The target is a helix-turn-helix DNA binding domain protein from Caudoviricetes.

Target sequence: METTWTDDTPDNSTIGRTPAQIEALIDELKANPGKWAVYSEHVSRGAARQRVHSLKSSPSYADYPLIWRTKRTEPGNVHAPVQVLVCWAAE

Starting antibody Fv, with heavy (HC) and light (LC) chains each numbered sequentially: VH: EVQLVESGGGLVQPGGSLRLSCAASGFTISRYAMHWVRQAPGKGLEWVAGIRVPFGSTYYADSVKGRFTISADTSKNTAYLQMNSLRAEDTAVYYCAREEPKHYFGFAYWGQGTLVTVSS VL: DIQMTQSPSSLSASVGDRVTITCRASQDINKYLAWYQQKPGKAPKLLISWASRLQSGVPSRFSGSGSGTDFTLTISSLQPEDFATYYCQQDYTKLLTFGQGTKVEIK

Computed backbone of the complex, before any changes:
Amino acid sequence: METTWTDDTPDNSTIGRTPAQIEALIDELKANPGKWAVYSEHVSRGAARQRVHSLKSSPSYADYPLIWRTKRTEPGNVHAPVQVLVCWAAE
Amino acid sequence: EVQLVESGGGLVQPGGSLRLSCAASGFTISRYAMHWVRQAPGKGLEWVAGIRVPFGSTYYADSVKGRFTISADTSKNTAYLQMNSLRAEDTAVYYCAREEPKHYFGFAYWGQGTLVTVSS
Amino acid sequence: DIQMTQSPSSLSASVGDRVTITCRASQDINKYLAWYQQKPGKAPKLLISWASRLQSGVPSRFSGSGSGTDFTLTISSLQPEDFATYYCQQDYTKLLTFGQGTKVEIK
Repeated sequence: METTWTDDTPDNSTIGRTPAQIEALIDELKANPGKWAVYSEHVSRGAARQRVHSLKSSPSYADYPLIWRTKRTEPGNVHAPVQVLVCWAAE
Repeated sequence: EVQLVESGGGLVQPGGSLRLSCAASGFTISRYAMHWVRQAPGKGLEWVAGIRVPFGSTYYADSVKGRFTISADTSKNTAYLQMNSLRAEDTAVYYCAREEPKHYFGFAYWGQGTLVTVSS
Repeated sequence: DIQMTQSPSSLSASVGDRVTITCRASQDINKYLAWYQQKPGKAPKLLISWASRLQSGVPSRFSGSGSGTDFTLTISSLQPEDFATYYCQQDYTKLLTFGQGTKVEIK
């Protein structure tokens, strides 16, 4: 599974990741600090926020310097899907 | 308090085997990457092996690949280094260390080290 | 593998001197560089991570700088407890590597 970067707003969503896919994502984020990737897409902001909450506490992600955000795919359209975005902090 | 304690070092003949242990306390290894670093007498530090416990993935320096195996037992909160086909150049103090990715890497916690001597 | 080359291999200095140690990576490692201090018979102590991020409890006379391939550790005013061997380490790749070390000795 290839990491989808947000700069060009790709329309692919990701569904569930194996441990190998998670590790590959972690390594790609590490190599590109400060750059945002699309992690997943959800039907609502509530669903996306719930996913972010669980991801922040996940043993696979919790020990990495990751920031998570949600973003509507169409600004101003509350019915548009909402993306979960992830970034390796560039401090 | 985070603490790492190595054990299992000693004198071994060339071609022999040893298993080193790194007992962790004050944290659970299941969430971390754990590493072995060795230092030959009078020499510098050499990274040997690492395990990313959440993924079970392992990584080795070319000098030990195929001979050494790093592993972890989360029920005992302990990392191991199985060393086979030992050579004189494997003589060193072996440290275990915890990787700190959330604090932008580096090994902030080290054990006291255990000496392995490979001599006939 | 990424080779890390420290310079100098050793140096002599007096208390109060400004000491500069350099580390060069064989390829771009961004800022994935750490500095350690080691005294005889002891485990290494992490001083700096992310090229310039000072670890908790490390005196402010220590500083790090650089990115890419060239990195520097500076001790602004050397103290008696700073006589030790210093190592750089990259963790940009999964195969971690240390520099060969720089011994700082009393003049």

All structures, and all judgments of whether a substitution strengthens, weakens or preserves binding, are computed rather than measured.

The design carrying LC p.Tyr32Asn and LC p.Asp91Lys is predicted to associate with the target far less readily than its parent, the starting antibody. In the parent, LC Tyr32 lies against target Lys30 and hydrogen-bonds to its backbone and to target Trp88, while the LC Asp91 backbone bonds to the same lysine. The variant cannot be placed reliably. Removing the ring or adding positive charge near a lysine could each be responsible.

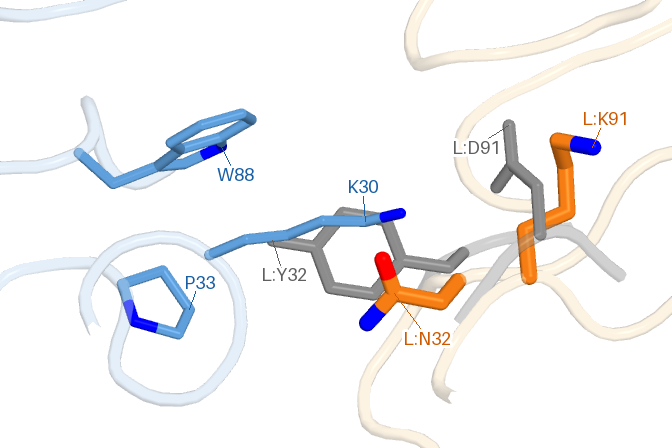
LC p.Tyr32Asn and LC p.Asp91Lys, with old side chains in gray, new ones in orange, and target Lys30, Pro33 and Trp88 in blue. In every panel, a dashed line is a polar contact in that particular model; some don't hold up in repeat predictions, and the text doesn't count them.

The binder is next altered by HC p.Pro54Lys, LC p.Asn30Val and LC p.Tyr92Arg. Its modelled grip stays about the same, and the parent is kept. All three original residues only graze the target, as does LC Val30. HC Lys54 gains a hydrogen bond to the target Pro59 backbone, contact with target Ser60 and a salt bridge to target Asp63, while LC Arg92 bonds to the target Ala31 backbone. HC Phe55 loses target Ser60, but the contacts do not clearly explain the lack of benefit.

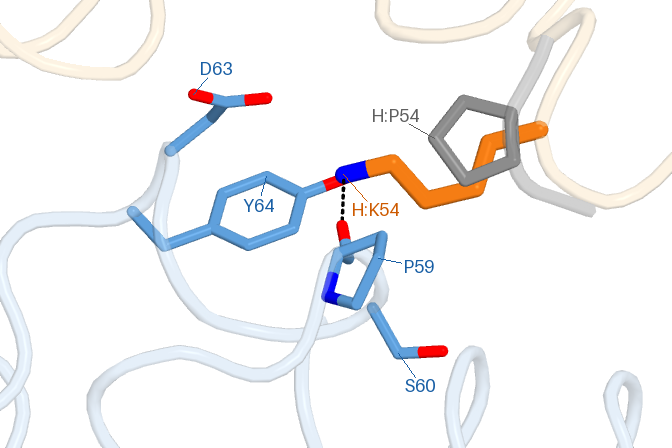
HC p.Pro54Lys beside target Pro59, Ser60, Asp63 and Tyr64.

With HC p.Phe55Leu and LC p.Tyr32Glu, the antibody is expected to bind far worse. The HC Phe55 ring covers target Pro19, Ile22, Glu23, Ser60 and Tyr64, a patch that leucine may fill less completely. Glutamate is likewise unlikely to reproduce the fit of LC Tyr32 against target Lys30 and Trp88. No dependable binding arrangement emerges, and the two effects cannot be separated.

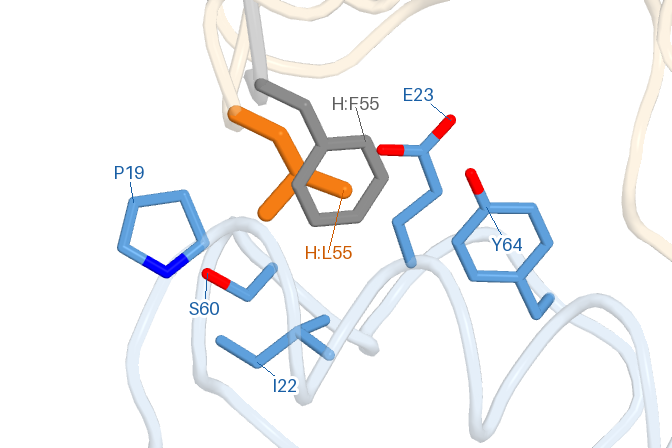
HC p.Phe55Leu among target Pro19, Ile22, Glu23, Ser60 and Tyr64.

Introduced into the parent, LC p.Tyr92Leu and LC p.Lys94Arg tighten predicted binding, and both are carried forward. Where the tyrosine only skims the surface, LC Leu92 rests against target Ala31 and bonds through its backbone to target Lys30, suggesting that a smaller side chain lets the loop settle closer. LC Arg94 preserves the salt bridge to target Asp27, though not the lysine's close packing. HC Pro101 loses contact with target Tyr64.

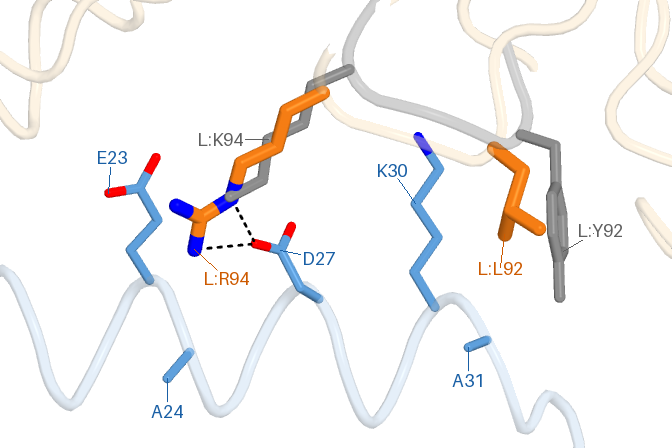
LC p.Tyr92Leu and LC p.Lys94Arg alongside target Glu23, Asp27, Lys30 and Ala31.

After HC p.Phe55Tyr and HC p.Lys102Trp, computed binding falls relative to the new parent. HC Tyr55 keeps target Ile22 and Glu23 and adds hydrogen bonds to target Tyr64 and the Ser60 backbone. HC Trp102 touches target Ala62 and Asp63 and bonds to the latter, but the lysine's bonds to their backbones disappear, as does the salt bridge from LC Arg53 to target Glu91. These losses, or the cost of burying a hydroxyl, may outweigh the gains.

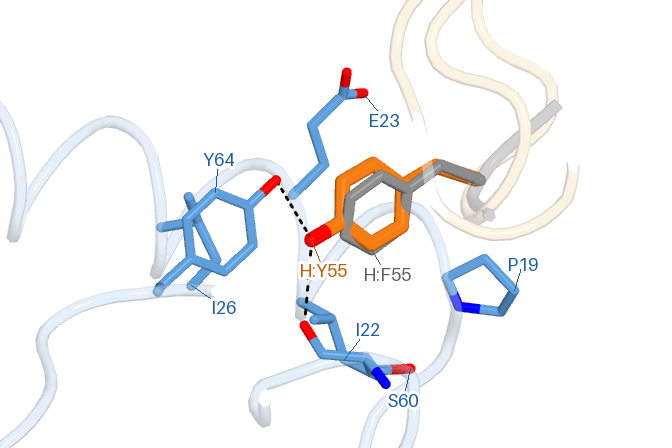
HC p.Phe55Tyr with target Ile22, Glu23, Ser60 and Tyr64.

The variant combining HC p.Pro54Arg, HC p.Tyr104Pro and LC p.Asn30Lys is predicted to associate more readily and becomes the parent. Unlike the proline it replaces, HC Arg54 reaches target Pro59 and bonds to its backbone. LC Lys30 turns a glancing contact into a bond with the target Ala31 backbone. Long, basic side chains suit such exposed carbonyls. HC Pro104 gives up a marginal contact with target Glu91, and its loop appears to shift: HC Pro101 regains target Tyr64, while HC Lys102 and HC Phe105 meet target Pro65, losing respectively a backbone bond to target Asp63 and contact with target Lys30.

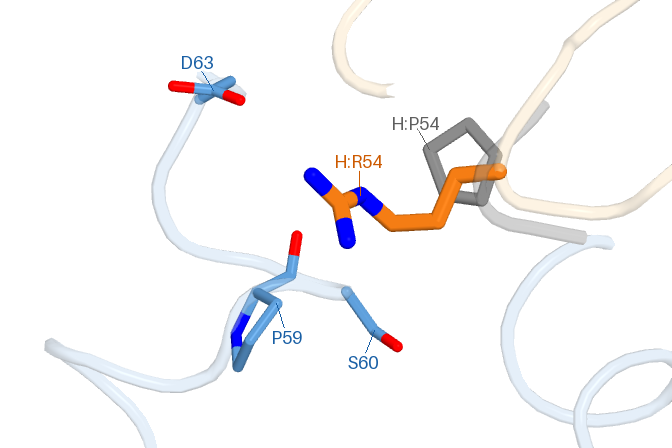
HC p.Pro54Arg near target Pro59, Ser60 and Asp63.

The binder then receives HC p.Val53Pro and LC p.Leu96Tyr, which loosen its modelled grip. Neither position contacts the target consistently, before or after, so the effect is probably indirect, perhaps through proline constraining CDR-H2. Although salt bridges form elsewhere, HC Phe55, Lys102 and Phe105 lose target Ser60, Pro65 and Ala90, respectively.

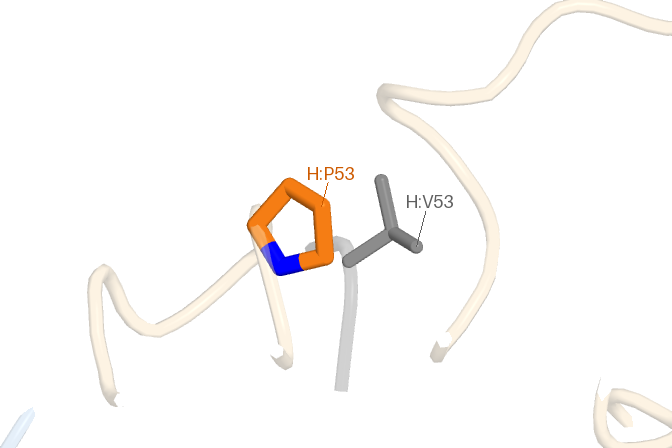
HC p.Val53Pro, with no target residue close enough to be drawn.

As for HC p.Thr28Ser with LC p.Leu95Pro, predicted binding ends up far worse. Again, neither the old nor the new residues engage the target steadily, and the same contacts with target Ser60, Pro65 and Ala90 are lost. The contacts leave the size of the decline unexplained.

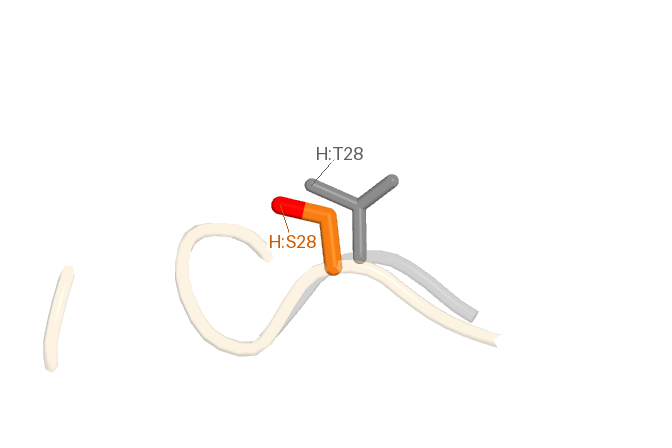
HC p.Thr28Ser, with no target residue within drawing range.

Built into the same parent, HC p.His103Ser and LC p.Leu95Pro strengthen computed binding and are retained. Like histidine, HC Ser103 touches target Ala90 and bonds to its backbone, so a small polar residue seems sufficient. HC Arg54 gains a salt bridge to target Asp63, while LC Pro95 makes no lasting contact. Because the preceding design shares this proline, the contrast points to the accompanying HC substitutions, although the proline's own effect is unknown.

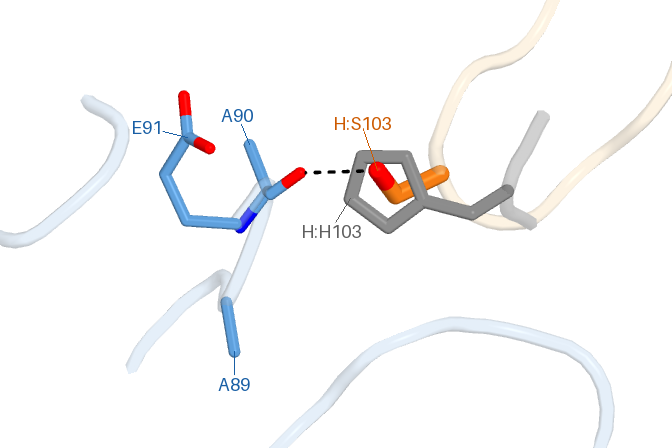
HC p.His103Ser next to target Ala89, Ala90 and Glu91.

Following HC p.Pro101Trp and LC p.Leu92Trp, modelled binding drops sharply. In the parent, HC Pro101 sits against target Tyr64, and LC Leu92 against target Lys30 and Ala31. The variant has no well-defined placement, plausibly because an indole is too bulky for one or both sites.

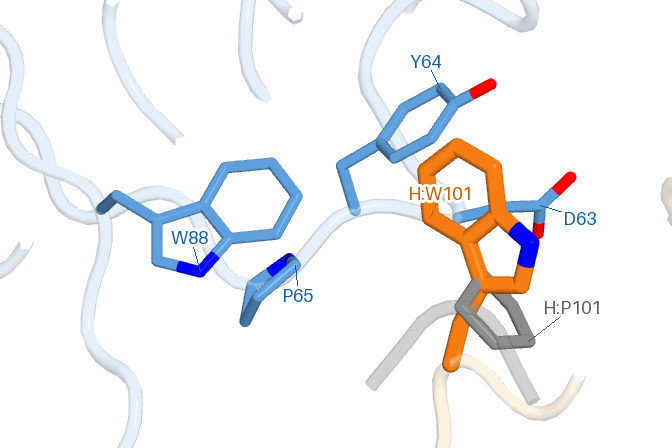
HC p.Pro101Trp laid onto the parent's pose, with target Asp63, Tyr64, Pro65 and Trp88.

The design bearing only LC p.Tyr32Val is expected to associate far less readily. Valine scarcely reaches target Lys30 and loses the tyrosine's hydrogen bonds to that residue's backbone and to target Trp88. Several HC contacts also lapse, and a new salt bridge from LC Asp91 to target Lys30 does not compensate. This isolated substitution shows that the tyrosine matters, probably for both its ring and its hydroxyl.

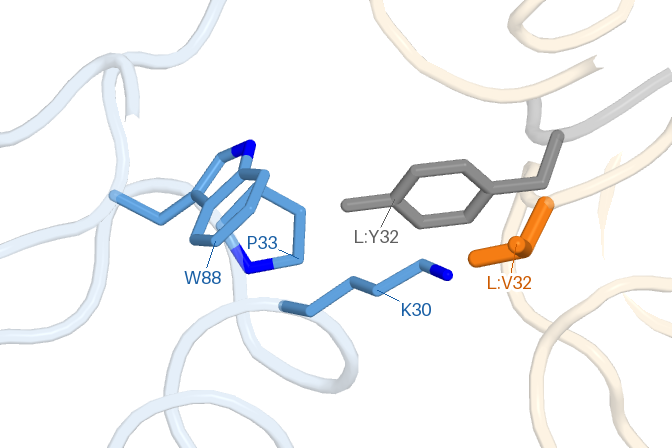
LC p.Tyr32Val facing target Lys30, Pro33 and Trp88.

The parent is next changed by LC p.Leu96Tyr alone. Its predicted grip tightens, and the substitution is kept. Leucine makes no stable contact, whereas the longer, polar tyrosine hydrogen-bonds to target Lys30, and the LC Leu92 backbone recovers its bond to that lysine. The earlier decline involving this tyrosine may therefore reflect HC p.Val53Pro or the different parent.

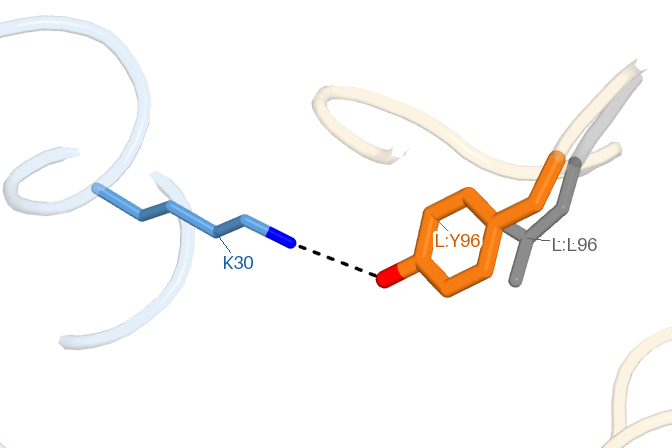
LC p.Leu96Tyr beside target Lys30.

With HC p.Ser103Pro and HC p.Phe105Met, the antibody is computed to bind worse. HC Pro103 touches target Pro65 but cannot donate a hydrogen bond, and the serine's hold on target Ala90 is lost. HC Met105 retains only target Trp88, whereas phenylalanine also spans target Pro65 and Ala90. Either loss could contribute, as could the disappearance of the LC Leu92 backbone bond.

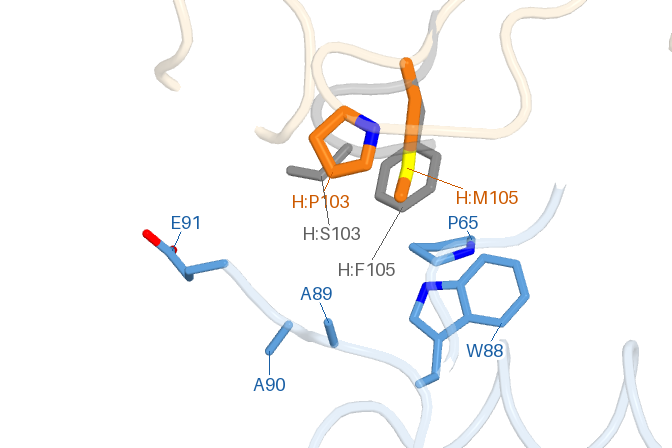
HC p.Ser103Pro and HC p.Phe105Met with target Pro65, Trp88 and Ala90.

Placed in the parent, HC p.Lys102Tyr and LC p.Asp91Glu greatly weaken predicted binding. HC Tyr102 keeps target Asp63, Tyr64 and Pro65 and adds a bond to the target Ala62 backbone, while LC Glu91 keeps its backbone bond to target Lys30. The losses are at their neighbors: HC Ser103 releases target Ala90, and LC Leu92 no longer bonds to target Lys30. The larger side chains may displace their loops.

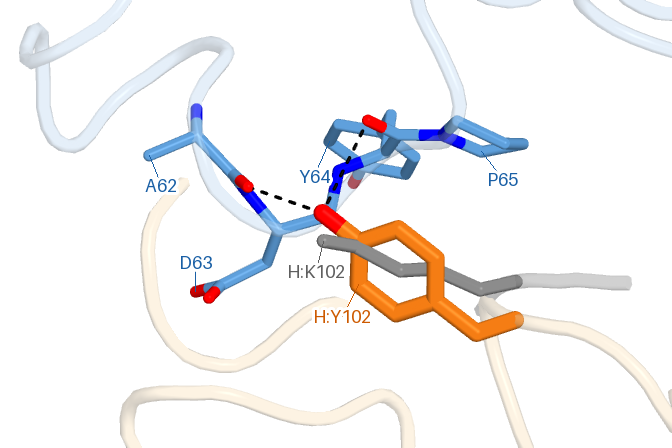
HC p.Lys102Tyr along target Ala62, Asp63, Tyr64 and Pro65.

After HC p.Phe55Trp, HC p.Pro101Met and LC p.Leu92Val, modelled binding declines. HC Trp55 retains target Pro19, Ile22 and Ser60 but loses target Glu23, Ile26 and Tyr64. Nearby HC Arg52 exchanges its salt bridges with target Glu23 and Asp27 for one with target Asp63, suggesting a shifted loop. HC Met101 still meets target Tyr64, while the shorter LC Val92 loses the backbone bond and only brushes target Lys30 and Ala31.

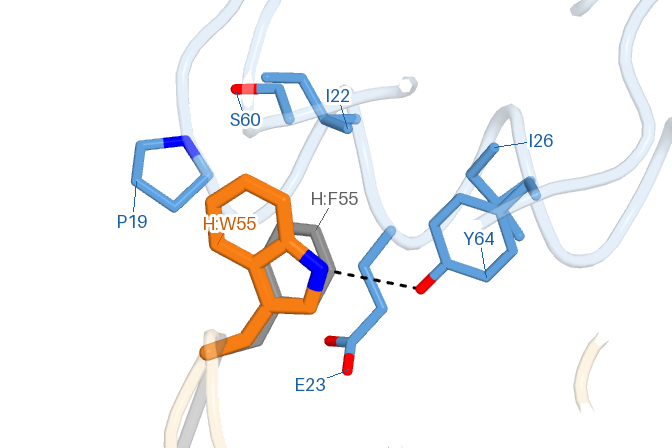
HC p.Phe55Trp among target Pro19, Ile22, Glu23, Ile26, Ser60 and Tyr64.

The best design overall is predicted to bind far better than the starting antibody, with a confidently modelled interface. It carries p.Pro54Arg, p.His103Ser and p.Tyr104Pro in the HC, and p.Asn30Lys, p.Tyr92Leu, p.Lys94Arg, p.Leu95Pro and p.Leu96Tyr in the LC.

Final sequence: VH: EVQLVESGGGLVQPGGSLRLSCAASGFTISRYAMHWVRQAPGKGLEWVAGIRVRFGSTYYADSVKGRFTISADTSKNTAYLQMNSLRAEDTAVYYCAREEPKSPFGFAYWGQGTLVTVSS VL: DIQMTQSPSSLSASVGDRVTITCRASQDIKKYLAWYQQKPGKAPKLLISWASRLQSGVPSRFSGSGSGTDFTLTISSLQPEDFATYYCQQDLTRPYTFGQGTKVEIK

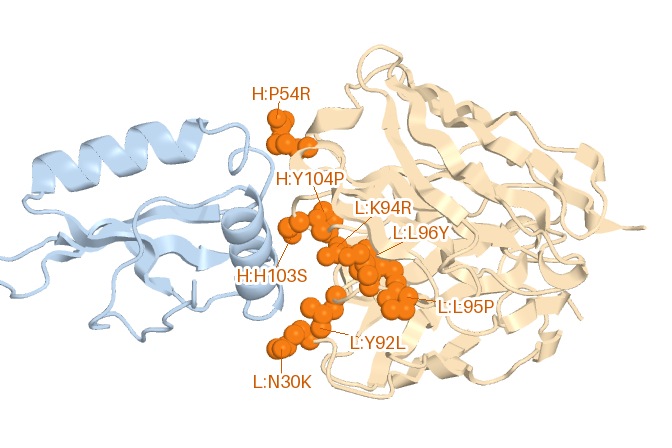
The final complex, with the target pale blue, the binder pale orange and side chains that differ from the start as orange spheres.

The predictions favor a binder that surrounds target Lys30. Tyrosines at LC 32 and LC 96 have the clearest support, since each is tested alone, and they are joined by LC Asp91, LC Leu92 and a salt bridge from HC Glu99. Evidence elsewhere comes from combined substitutions and modelled contacts. It favors phenylalanine at HC 55 for the patch around target Ile22 and Tyr64, and at HC 105 for target Pro65, Trp88 and Ala90, with a small hydrogen-bond donor at HC 103. The target's acidic Glu23, Asp27 and Asp63 are matched by arginines at HC 31, 52 and 54 and LC 94.

The predictions disfavor designs that replace LC Tyr32, LC Asp91 or either phenylalanine, or that add bulk at HC 101 or HC 102. They also caution against trading established packing for extra polar bonds, and against assuming that residues away from the interface can be changed freely.